# Reshaping a minibinder for a YHS domain protein

The starting design is a helical minibinder of 63 residues, modelled against a YHS domain protein from Flavobacteriaceae.

Target sequence: MWMSFEFYGQQEAIYNEQNGFIAKGYDVVSYFEKKPEKGIFNFKVNYKGAHLMFSSQVHLELFNSDPEKYFPQYGGWCAYAMAVSGQKVHVNPKTYEIRDAKLYLFYNRYFDNTYSKWLNENPEKLGLQADKYWDQIKNSL

Starting binder: QLEAEQERLLENPTDRASAEAEVRRLRRKYGRRVAANLEARHAFDAQMFRFGDRLDQRLEQLQ

Computed backbone of the complex, before any changes:
């Protein structure tokens, strides 16, 4: 029961929590300083059911003051996969882009760097496609 | 073909390095077939993303 429940919860999760945290426990504020850093357990927040960690009290307070500013696009799922198929795909927290003051995260594994594909296939167009798919996912709730 | 090779890897993973090499081989072998068609490349990517997640889960169970 618990094992089955956890499995189903992962398949229907709206936010990408890898190892229990958004951005696999990286400090989402630190991306905006262009120095992504792992959070630590002492600085945690629950925001709308999503769990986040920060590397400092200052970053935790910055997030709480304006969470939507720092929260990653598409629930923290891979922006490229969202754009091309509406698929929720895990990310490498070191593969990111800040574009128009928004945080995008990307799958980068098995020698498949989707950030490179994103850059080569027109990020502005893909962003609009990802926005559309993500709105569909949010509206199906 | 691709699905059969994927299932064999999921049933009998050896170690992480070998599994990663096999995934890379599958991407080269079957990715070539769709290289000229953007929609087919995107469909192939979606299939490989799902497979990668399943393989990661399987390999973590062996640790």
């Amino acid at each position: 029961m618990w094992m089955s429940f956890e499995f189903y919860g992962q398949q229907e999760a709206i936010y990408n929590e890898q190892n229990g945290f958004i951005a696999k426990g990286y400090d989402v504020v630190s991306y905006f300083e262009k120095k992504p850093e792992k959070g630590i357990f002492n600085f945690k927040v629950n925001y709308k059911g999503a769990h986040l960690m920060f590397s400092s009290q200052v970053h935790l307070e910055l997030f709480n003051s304006d969470p939507e500013k720092y929260f990653p696009q598409y629930g923290g799922w891979c922006a490229y996969a969202m754009a091309v198929s509406g698929q929720k795909v895990h990310v490498n927290p070191k593969t990111y882009e800040i574009r128009d003051a928004k945080l995008y995260l990307f799958y980068n594994r098995y020698f498949d760097n989707t950030y490179s594909k994103w850059l080569n296939e027109n990020p502005e167009k893909l962003g609009l496609q990802a926005d559309k798919y993500w709105d569909q996912i949010k509206n199906s709730l | 073909q691709l699905e059969a090779e994927q299932e064999r890897l999921l049933e009998n993973p050896t170690d992480r390095a070998s599994a990663e090499a096999e995934v890379r081989r599958l991407r080269r072998k079957y990715g070539r077939r769709v290289a000229a068609n953007l929609e087919a490349r995107h469909a192939f990517d979606a299939q490989m993303f799902r497979f990668g997640d399943r393989l990661d889960q399987r390999l973590e169970q062996l640790q």

All structures and outcomes here are computed predictions, untested in the laboratory.

Two binder helices form the interface. Helix 2 lies along a target loop, with Glu20, Val23 and Arg24 against the loop's Tyr110 and Phe111, and salt bridges running from Glu20 to target Arg109 and from Arg27 to target Asp112. On helix 3, Arg41, His42 and Asp45 meet a helical part of the target, Phe49 nestles in a largely nonpolar patch, and Leu55 and Asp56 reach target Tyr110. Each step changes the baseline, meaning the best design so far.

Step 1. The changes are p.Arg24Val + p.His42Trp. Arg24 rests on target Phe111, while His42 touches target Val84 and hydrogen-bonds to target Tyr80 and Glu121. Following these changes, the complex is predicted to be about equally stable, so the baseline stands. Val24 still reaches Phe111. Trp42 gives up the Tyr80 bond, keeps the other contacts and extends to target Leu126 and Gln129, so gains and losses may cancel.

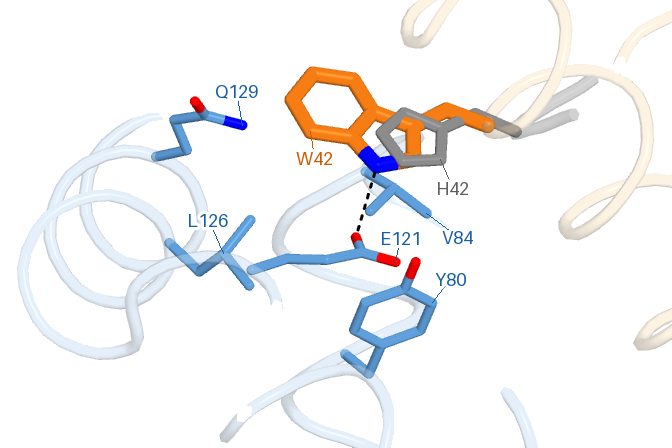
Binder p.His42Trp (old side chain gray, new orange) with target Tyr80, Val84, Glu121, Leu126 and Gln129 (blue). These views use one predicted model apiece and draw its polar contacts as dashes; a bond that most other predictions lack is treated as absent in the text.

Step 2. In p.Arg16Gln + p.His42Glu, helix 2 loses an arginine lying near the similarly charged target Arg109, and helix 3 loses the histidine bonded to target Tyr80 and Glu121. Benchmarked against the baseline, the variant ranks lower for predicted binding and is dropped. It cannot be placed reliably on the target, leaving no contacts to interpret. Repulsion between Glu42 and target Glu121 is one possible cause.

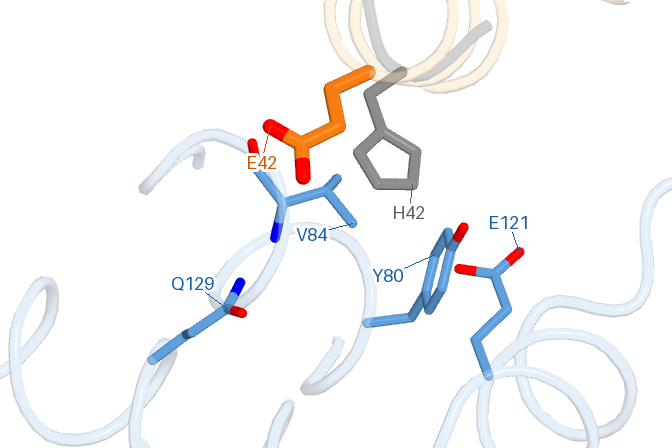
Binder p.His42Glu with target Tyr80, Val84, Glu121 and Gln129.

Step 3. The pair p.Arg16His + p.Leu38Phe replaces the arginine near target Arg109 and a helix 3 leucine that grazes target Glu121. The modelled interface is plausibly as stable as before, and the baseline stays. His16 hydrogen-bonds to Arg109, while Phe38 finds no lasting partner. Trading a repulsion for a hydrogen bond sounds useful, but brings no clear net benefit in this pairing.

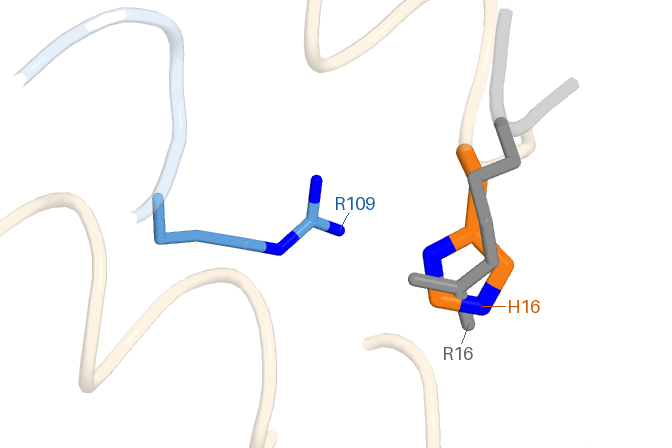
Binder p.Arg16His beside target Arg109.

Step 4. The single change p.Asp53Met replaces a helix 3 aspartate in marginal contact with target His90. Predicted engagement of the target intensifies, and Met53 enters the baseline. The methionine settles against target Val89. A flexible nonpolar chain probably suits that surface better than a carboxylate, which is costly to pull out of water.

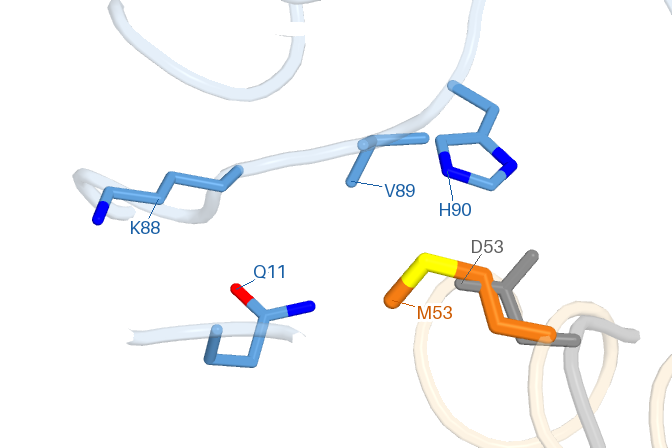
Binder p.Asp53Met with target Gln11, Lys88, Val89 and His90.

Step 5. Both changes in p.Arg41Gln + p.Gln57Arg fall on helix 3, where Arg41 forms a salt bridge with target Glu121 and Gln57 brushes target Glu6 and Phe7. The prediction flags the pair as possibly neutral for affinity, and it is not kept. Neither new residue holds a steady contact, suggesting that the salt bridge is dispensable in this setting.

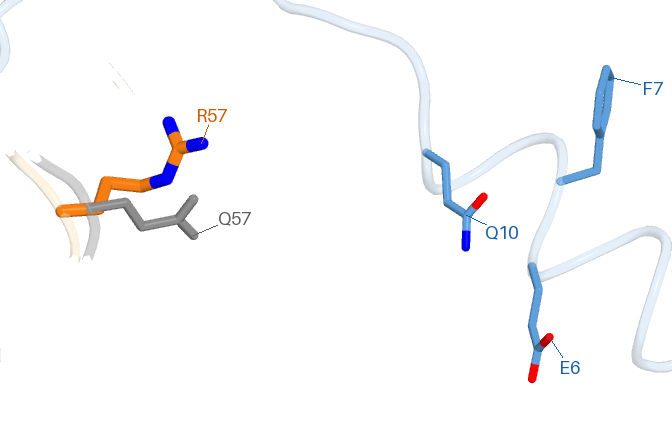
Binder p.Gln57Arg with target Glu6, Phe7 and Gln10.

Step 6. Next comes p.Arg16Phe + p.Gly52Met. Arg16 still faces target Arg109, and Gly52 on helix 3 scarcely reaches target Tyr110. Following these changes, the complex is predicted to be more stable, and both are carried forward. Phe16 lies against target Arg109 and Tyr110, and Met52 against target Tyr107 and Tyr110. Covering the tyrosine rings and removing a like-charge pairing could both help, though this step cannot divide the credit.

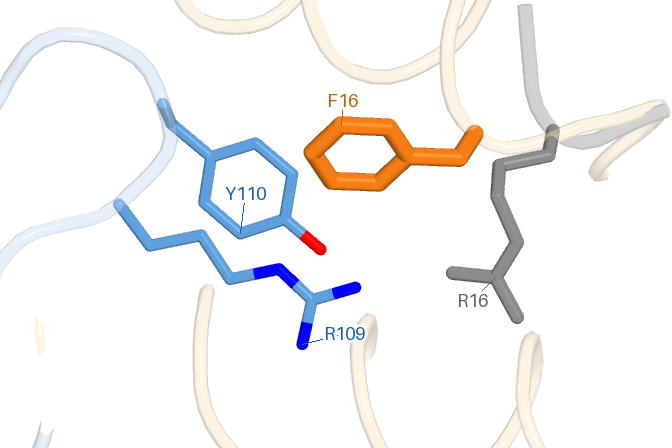
Binder p.Arg16Phe beside target Arg109 and Tyr110.

Step 7. The pair p.Phe16His + p.Ala46Ile alters the ring lying on target Arg109 and Tyr110 and a helix 3 alanine with a backbone hydrogen bond to target Gln87. Against the baseline, the variant ranks far lower for predicted binding and is discarded. His16 hydrogen-bonds to Arg109 but leaves Tyr110, and Ile46 presses on target Ser85. Lost aromatic packing and crowding by the branched isoleucine are both plausible costs.

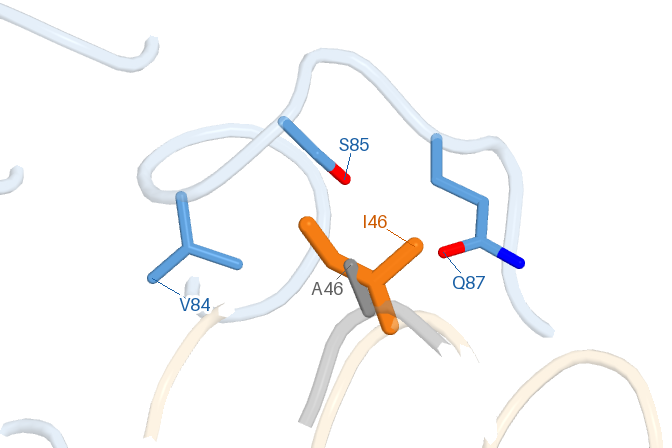
Binder p.Ala46Ile with target Val84, Ser85 and Gln87.

Step 8. The changes are p.Leu38Met + p.Asp45Ala. Leu38 now rests on target Glu121, while Asp45 hydrogen-bonds to target Tyr80 and pairs with target Lys117, close to the negative target Asp112. The modelled interface is plausibly much less stable, so neither change stays. Met38 makes no steady contact, and Ala45 only skims target Val84 and Ser85. Binder His42 also loses its hold on Glu121. The aspartate's polar bonds probably outweigh its repulsion from Asp112, although Met38 may share the blame.

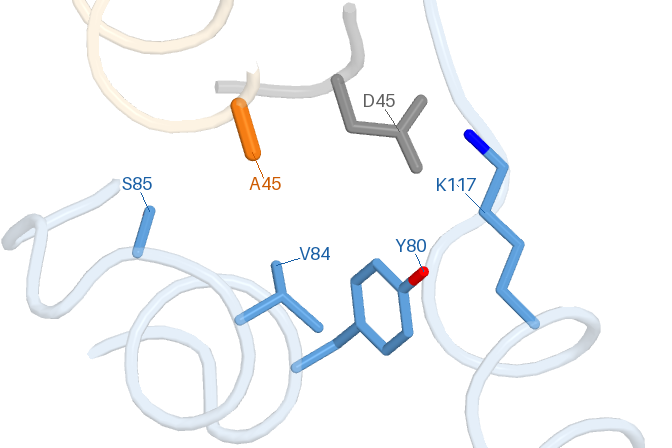
Binder p.Asp45Ala with target Tyr80, Val84, Ser85 and Lys117.

Step 9. Two helix 3 methionines go in p.Met48Phe + p.Met52Gly. Met48 has no regular target partner, whereas Met52 covers target Tyr107 and Tyr110. Predicted engagement wanes, and the baseline holds. Phe48 also lacks a partner, Gly52 hardly reaches the tyrosines, and binder Met53 loses a contact with Tyr107. The space left at position 52 is the likelier cause.

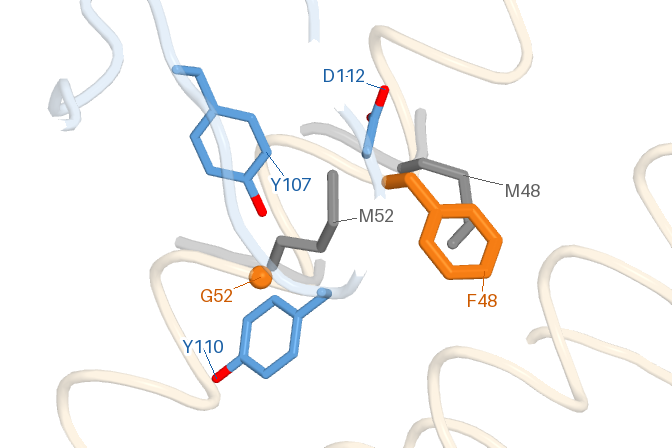
Binder p.Met48Phe + p.Met52Gly with target Tyr107, Tyr110 and Asp112.

Step 10. The pair p.Phe16Glu + p.Arg50Asn replaces the ring on target Arg109 and Tyr110 and a helix 3 arginine that lightly touches target Gln87. The prediction flags a possible affinity loss, and the pair is set aside. Glu16 forms a salt bridge with Arg109, and Asn50 hydrogen-bonds to Gln87. These polar links must compete with water and may be worth less than the phenylalanine's packing.

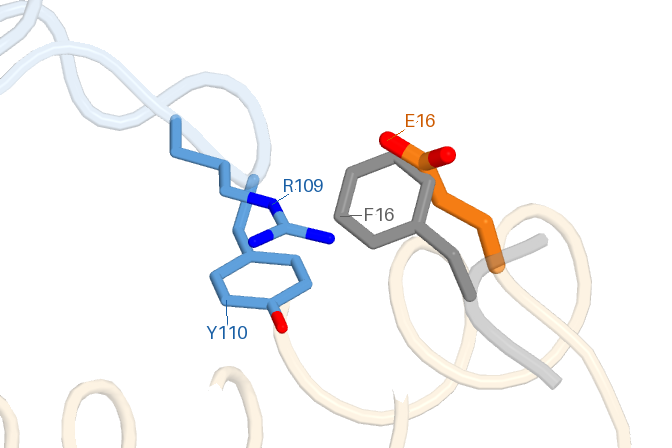
Binder p.Phe16Glu beside target Arg109 and Tyr110.

Step 11. On its own, p.Arg41Leu replaces the arginine paired with target Glu121. Following this change, the complex is predicted to be far less stable, so Arg41 stays. Leu41 makes no lasting target contact. The missing salt bridge cannot be the whole explanation, since Gln41 also lacks it in step 5 without a net penalty. This position may prefer a polar residue, or the newer baseline may depend more on it.

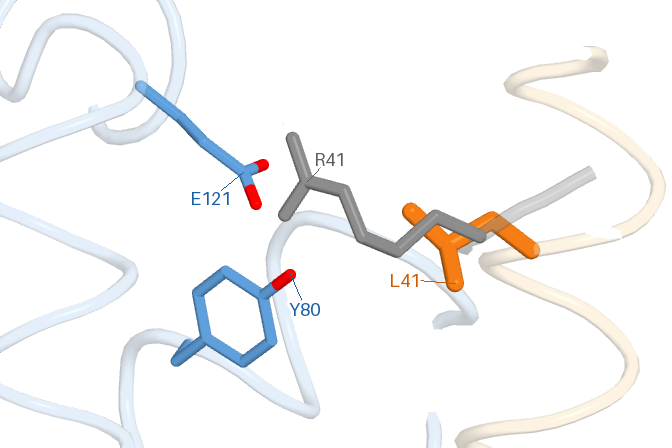
Binder p.Arg41Leu with target Tyr80 and Glu121.

Step 12. The changes are p.Ala46Glu + p.Gln61Trp. Ala46 has its backbone bond to target Gln87, while Gln61, near the end of helix 3, has no steady partner. Benchmarked against the baseline, the variant ranks far lower for predicted binding and is dropped. Trp61 stays off the interface, and Glu46 meets target Ser85 in place of the Gln87 bond. Isoleucine does the same despite its different chemistry, which points to size as the problem.

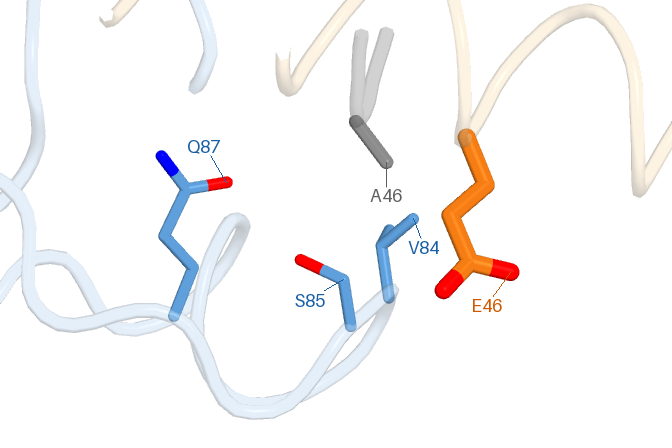
Binder p.Ala46Glu with target Val84, Ser85 and Gln87.

Step 13. In p.Glu20Leu + p.Gln57Arg, the outgoing glutamate lies against target Tyr110 and Phe111, and the glutamine against target Phe7. The modelled interface is plausibly less stable, leaving the baseline in place. Leu20 keeps both aromatic contacts, while Arg57 loses Phe7. Since Arg57 appears tolerated in step 5, the cost may lie in removing a negative charge near target Arg109, but the contacts do not settle it.

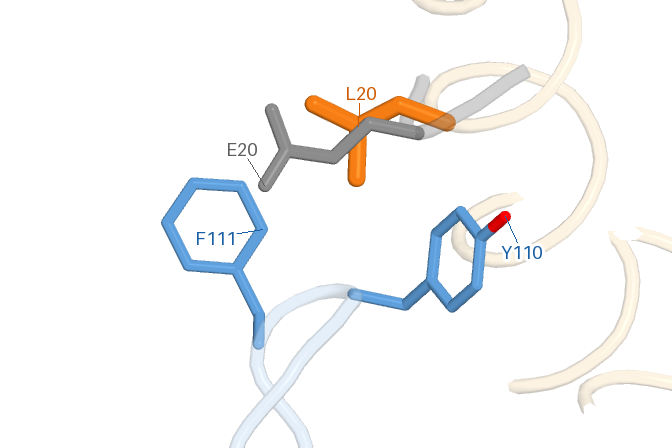
Binder p.Glu20Leu beside target Tyr110 and Phe111.

Step 14. Next is p.Arg27Asn + p.Phe49Lys. Arg27 leans on target Asp112 and hydrogen-bonds to the backbone of target Tyr110. Phe49 sits among target Tyr80, Ala81, Val89, Tyr107 and Thr114. Predicted engagement wanes sharply, and the pair is rejected. No dependable bound arrangement emerges. Burying a charged lysine in that nonpolar patch is probably expensive, and losing Arg27 may add to the cost.

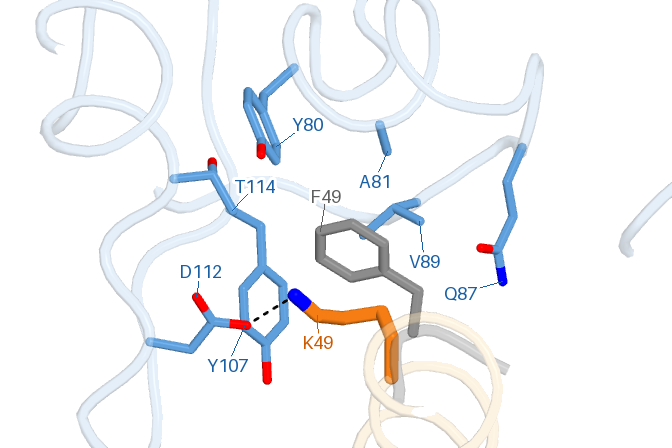
Binder p.Phe49Lys among target Tyr80, Ala81, Val89, Tyr107 and Thr114.

Step 15. The pair p.Arg27Gln + p.Arg41Met replaces two arginines, the first contacting target Tyr110 and Asp112 and the second target Glu121. The computed result flags a possible affinity loss, so both arginines remain. Gln27 only just reaches its partners, and Met41 has no steady contact. Glutamine may be too short for position 27, while Met41, like Leu41, puts a nonpolar chain where a polar one may be preferred.

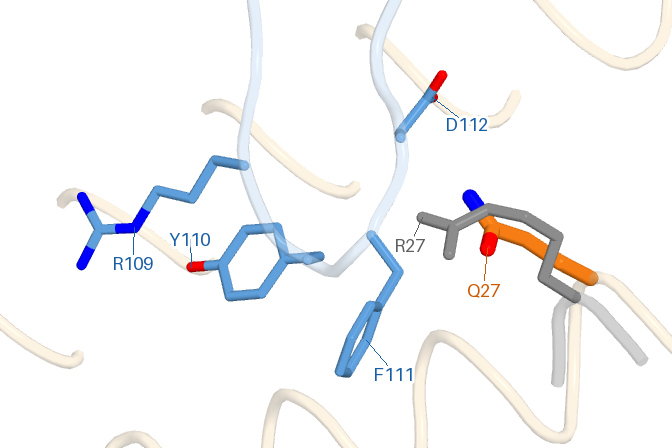
Binder p.Arg27Gln with target Arg109, Tyr110, Phe111 and Asp112.

Step 16. The changes are p.Ala36Gly + p.Phe49Leu. Ala36 lies in a binder loop off the interface, and Phe49 contacts target Tyr80, Ala81, Val89, Tyr107 and Thr114. Following these changes, the complex is predicted to be more stable, and both join the baseline. Leu49 retains Ala81, Val89 and Tyr107, and Gly36 gains no partner. Meanwhile, binder Asp45 closes against target Tyr80 and Lys117, and Met52 reaches target Asp112. The smaller leucine may let its neighbours seat better, or the glycine may ease the loop; the effects are not separated.

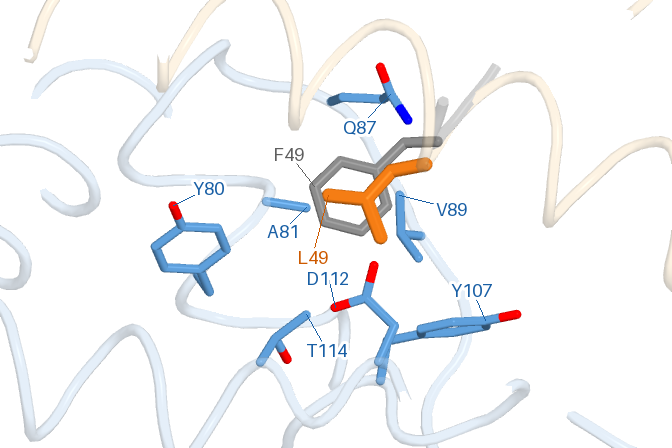
Binder p.Phe49Leu among target Tyr80, Ala81, Val89, Tyr107 and Thr114.

Step 17. In p.Ala46Gln + p.Met52Ile, the outgoing alanine now just brushes target Ser85 and Gln87, and the methionine spans target Tyr107, Tyr110 and Asp112. Against the baseline, the variant ranks far lower for predicted binding and is not adopted. Its placement on the target is uncertain. Crowding at position 46 would fit the earlier results, though branched Ile52 may also lack methionine's reach.

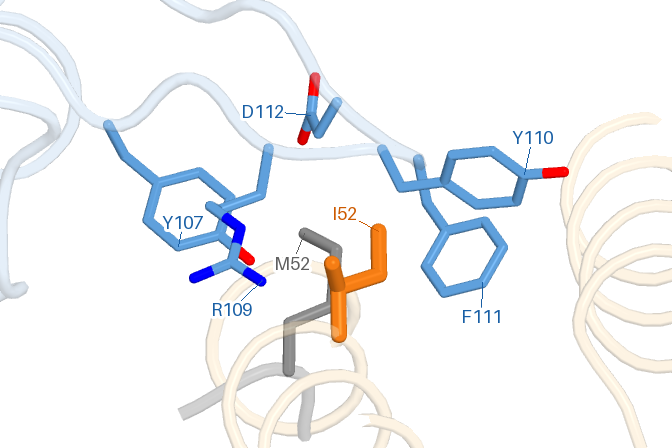
Binder p.Met52Ile with target Tyr107, Arg109, Tyr110, Phe111 and Asp112.

Step 18. The pair p.Arg32Ala + p.Gln47Arg alters positions on helices 2 and 3 that have no consistent target contact. The modelled interface is plausibly less stable, and the baseline is retained. Neither replacement gains a partner, yet binder Asp56 loses its hydrogen bond and packing with target His90. The effect seems indirect, and the contacts do not reveal how it arises.

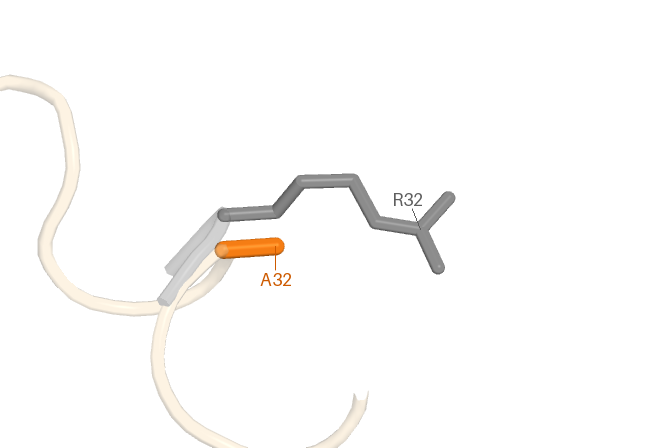
Binder p.Arg32Ala, with no target residue near enough to draw.

Step 19. The changes p.Arg24Leu + p.Leu38Ile replace residues resting on target Phe111 and Glu121, respectively. Predicted engagement persists about unchanged, so the baseline stands. Both contacts survive. Together with Val24 in step 1, this suggests that Phe111 needs only some hydrocarbon to lean on, which arginine's long stem also supplies.

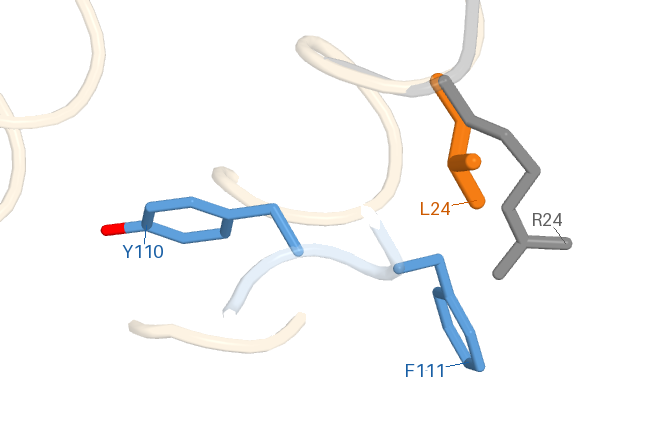
Binder p.Arg24Leu beside target Tyr110 and Phe111.

The best design is the one from step 16, carrying p.Arg16Phe + p.Ala36Gly + p.Phe49Leu + p.Gly52Met + p.Asp53Met. It ranks far above the start for predicted binding, and its interface is modelled with confidence.

Final binder: QLEAEQERLLENPTDFASAEAEVRRLRRKYGRRVAGNLEARHAFDAQMLRFMMRLDQRLEQLQ

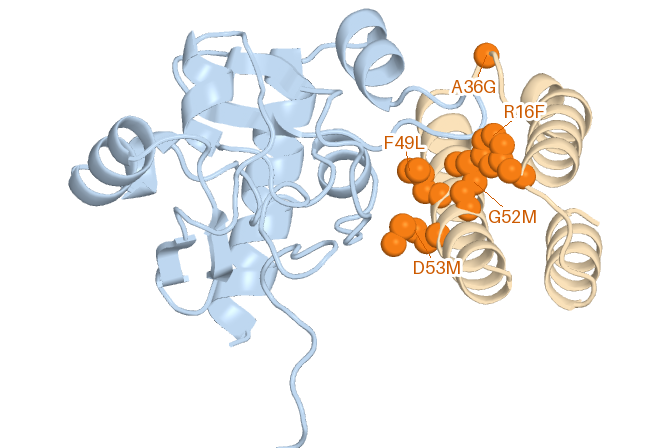
The final complex, with the target pale blue, the binder pale orange and side chains that differ from the start as orange spheres.

For this target, the predictions favor nonpolar cover over its Ala81, Val89, Tyr107 and Tyr110. The binder supplies this with an aromatic ring at position 16, leucine at 49 and flexible methionines at 52 and 53, though only the benefit of Met53 is isolated. Binder Val23, Leu55 and Leu59 complete the packing around target Tyr110, and position 24 appears to accept arginine, valine or leucine.

Around that core, the predictions favor keeping polar partners: binder Arg27 for target Asp112, Asp45 for target Tyr80 and Lys117, Asp56 for target His90 and Arg109, and a hydrogen-bond donor at 42 for target Glu121. They also lean toward glutamate at 20 and a polar residue at 41, even though Arg41 is not among the final steady contacts. The choices to avoid, mostly inferred from paired changes, are anything larger than alanine at 46, a charge at 49, an acid at 42, a nonpolar chain at 41, and trimming away the side chains at 45 or 52.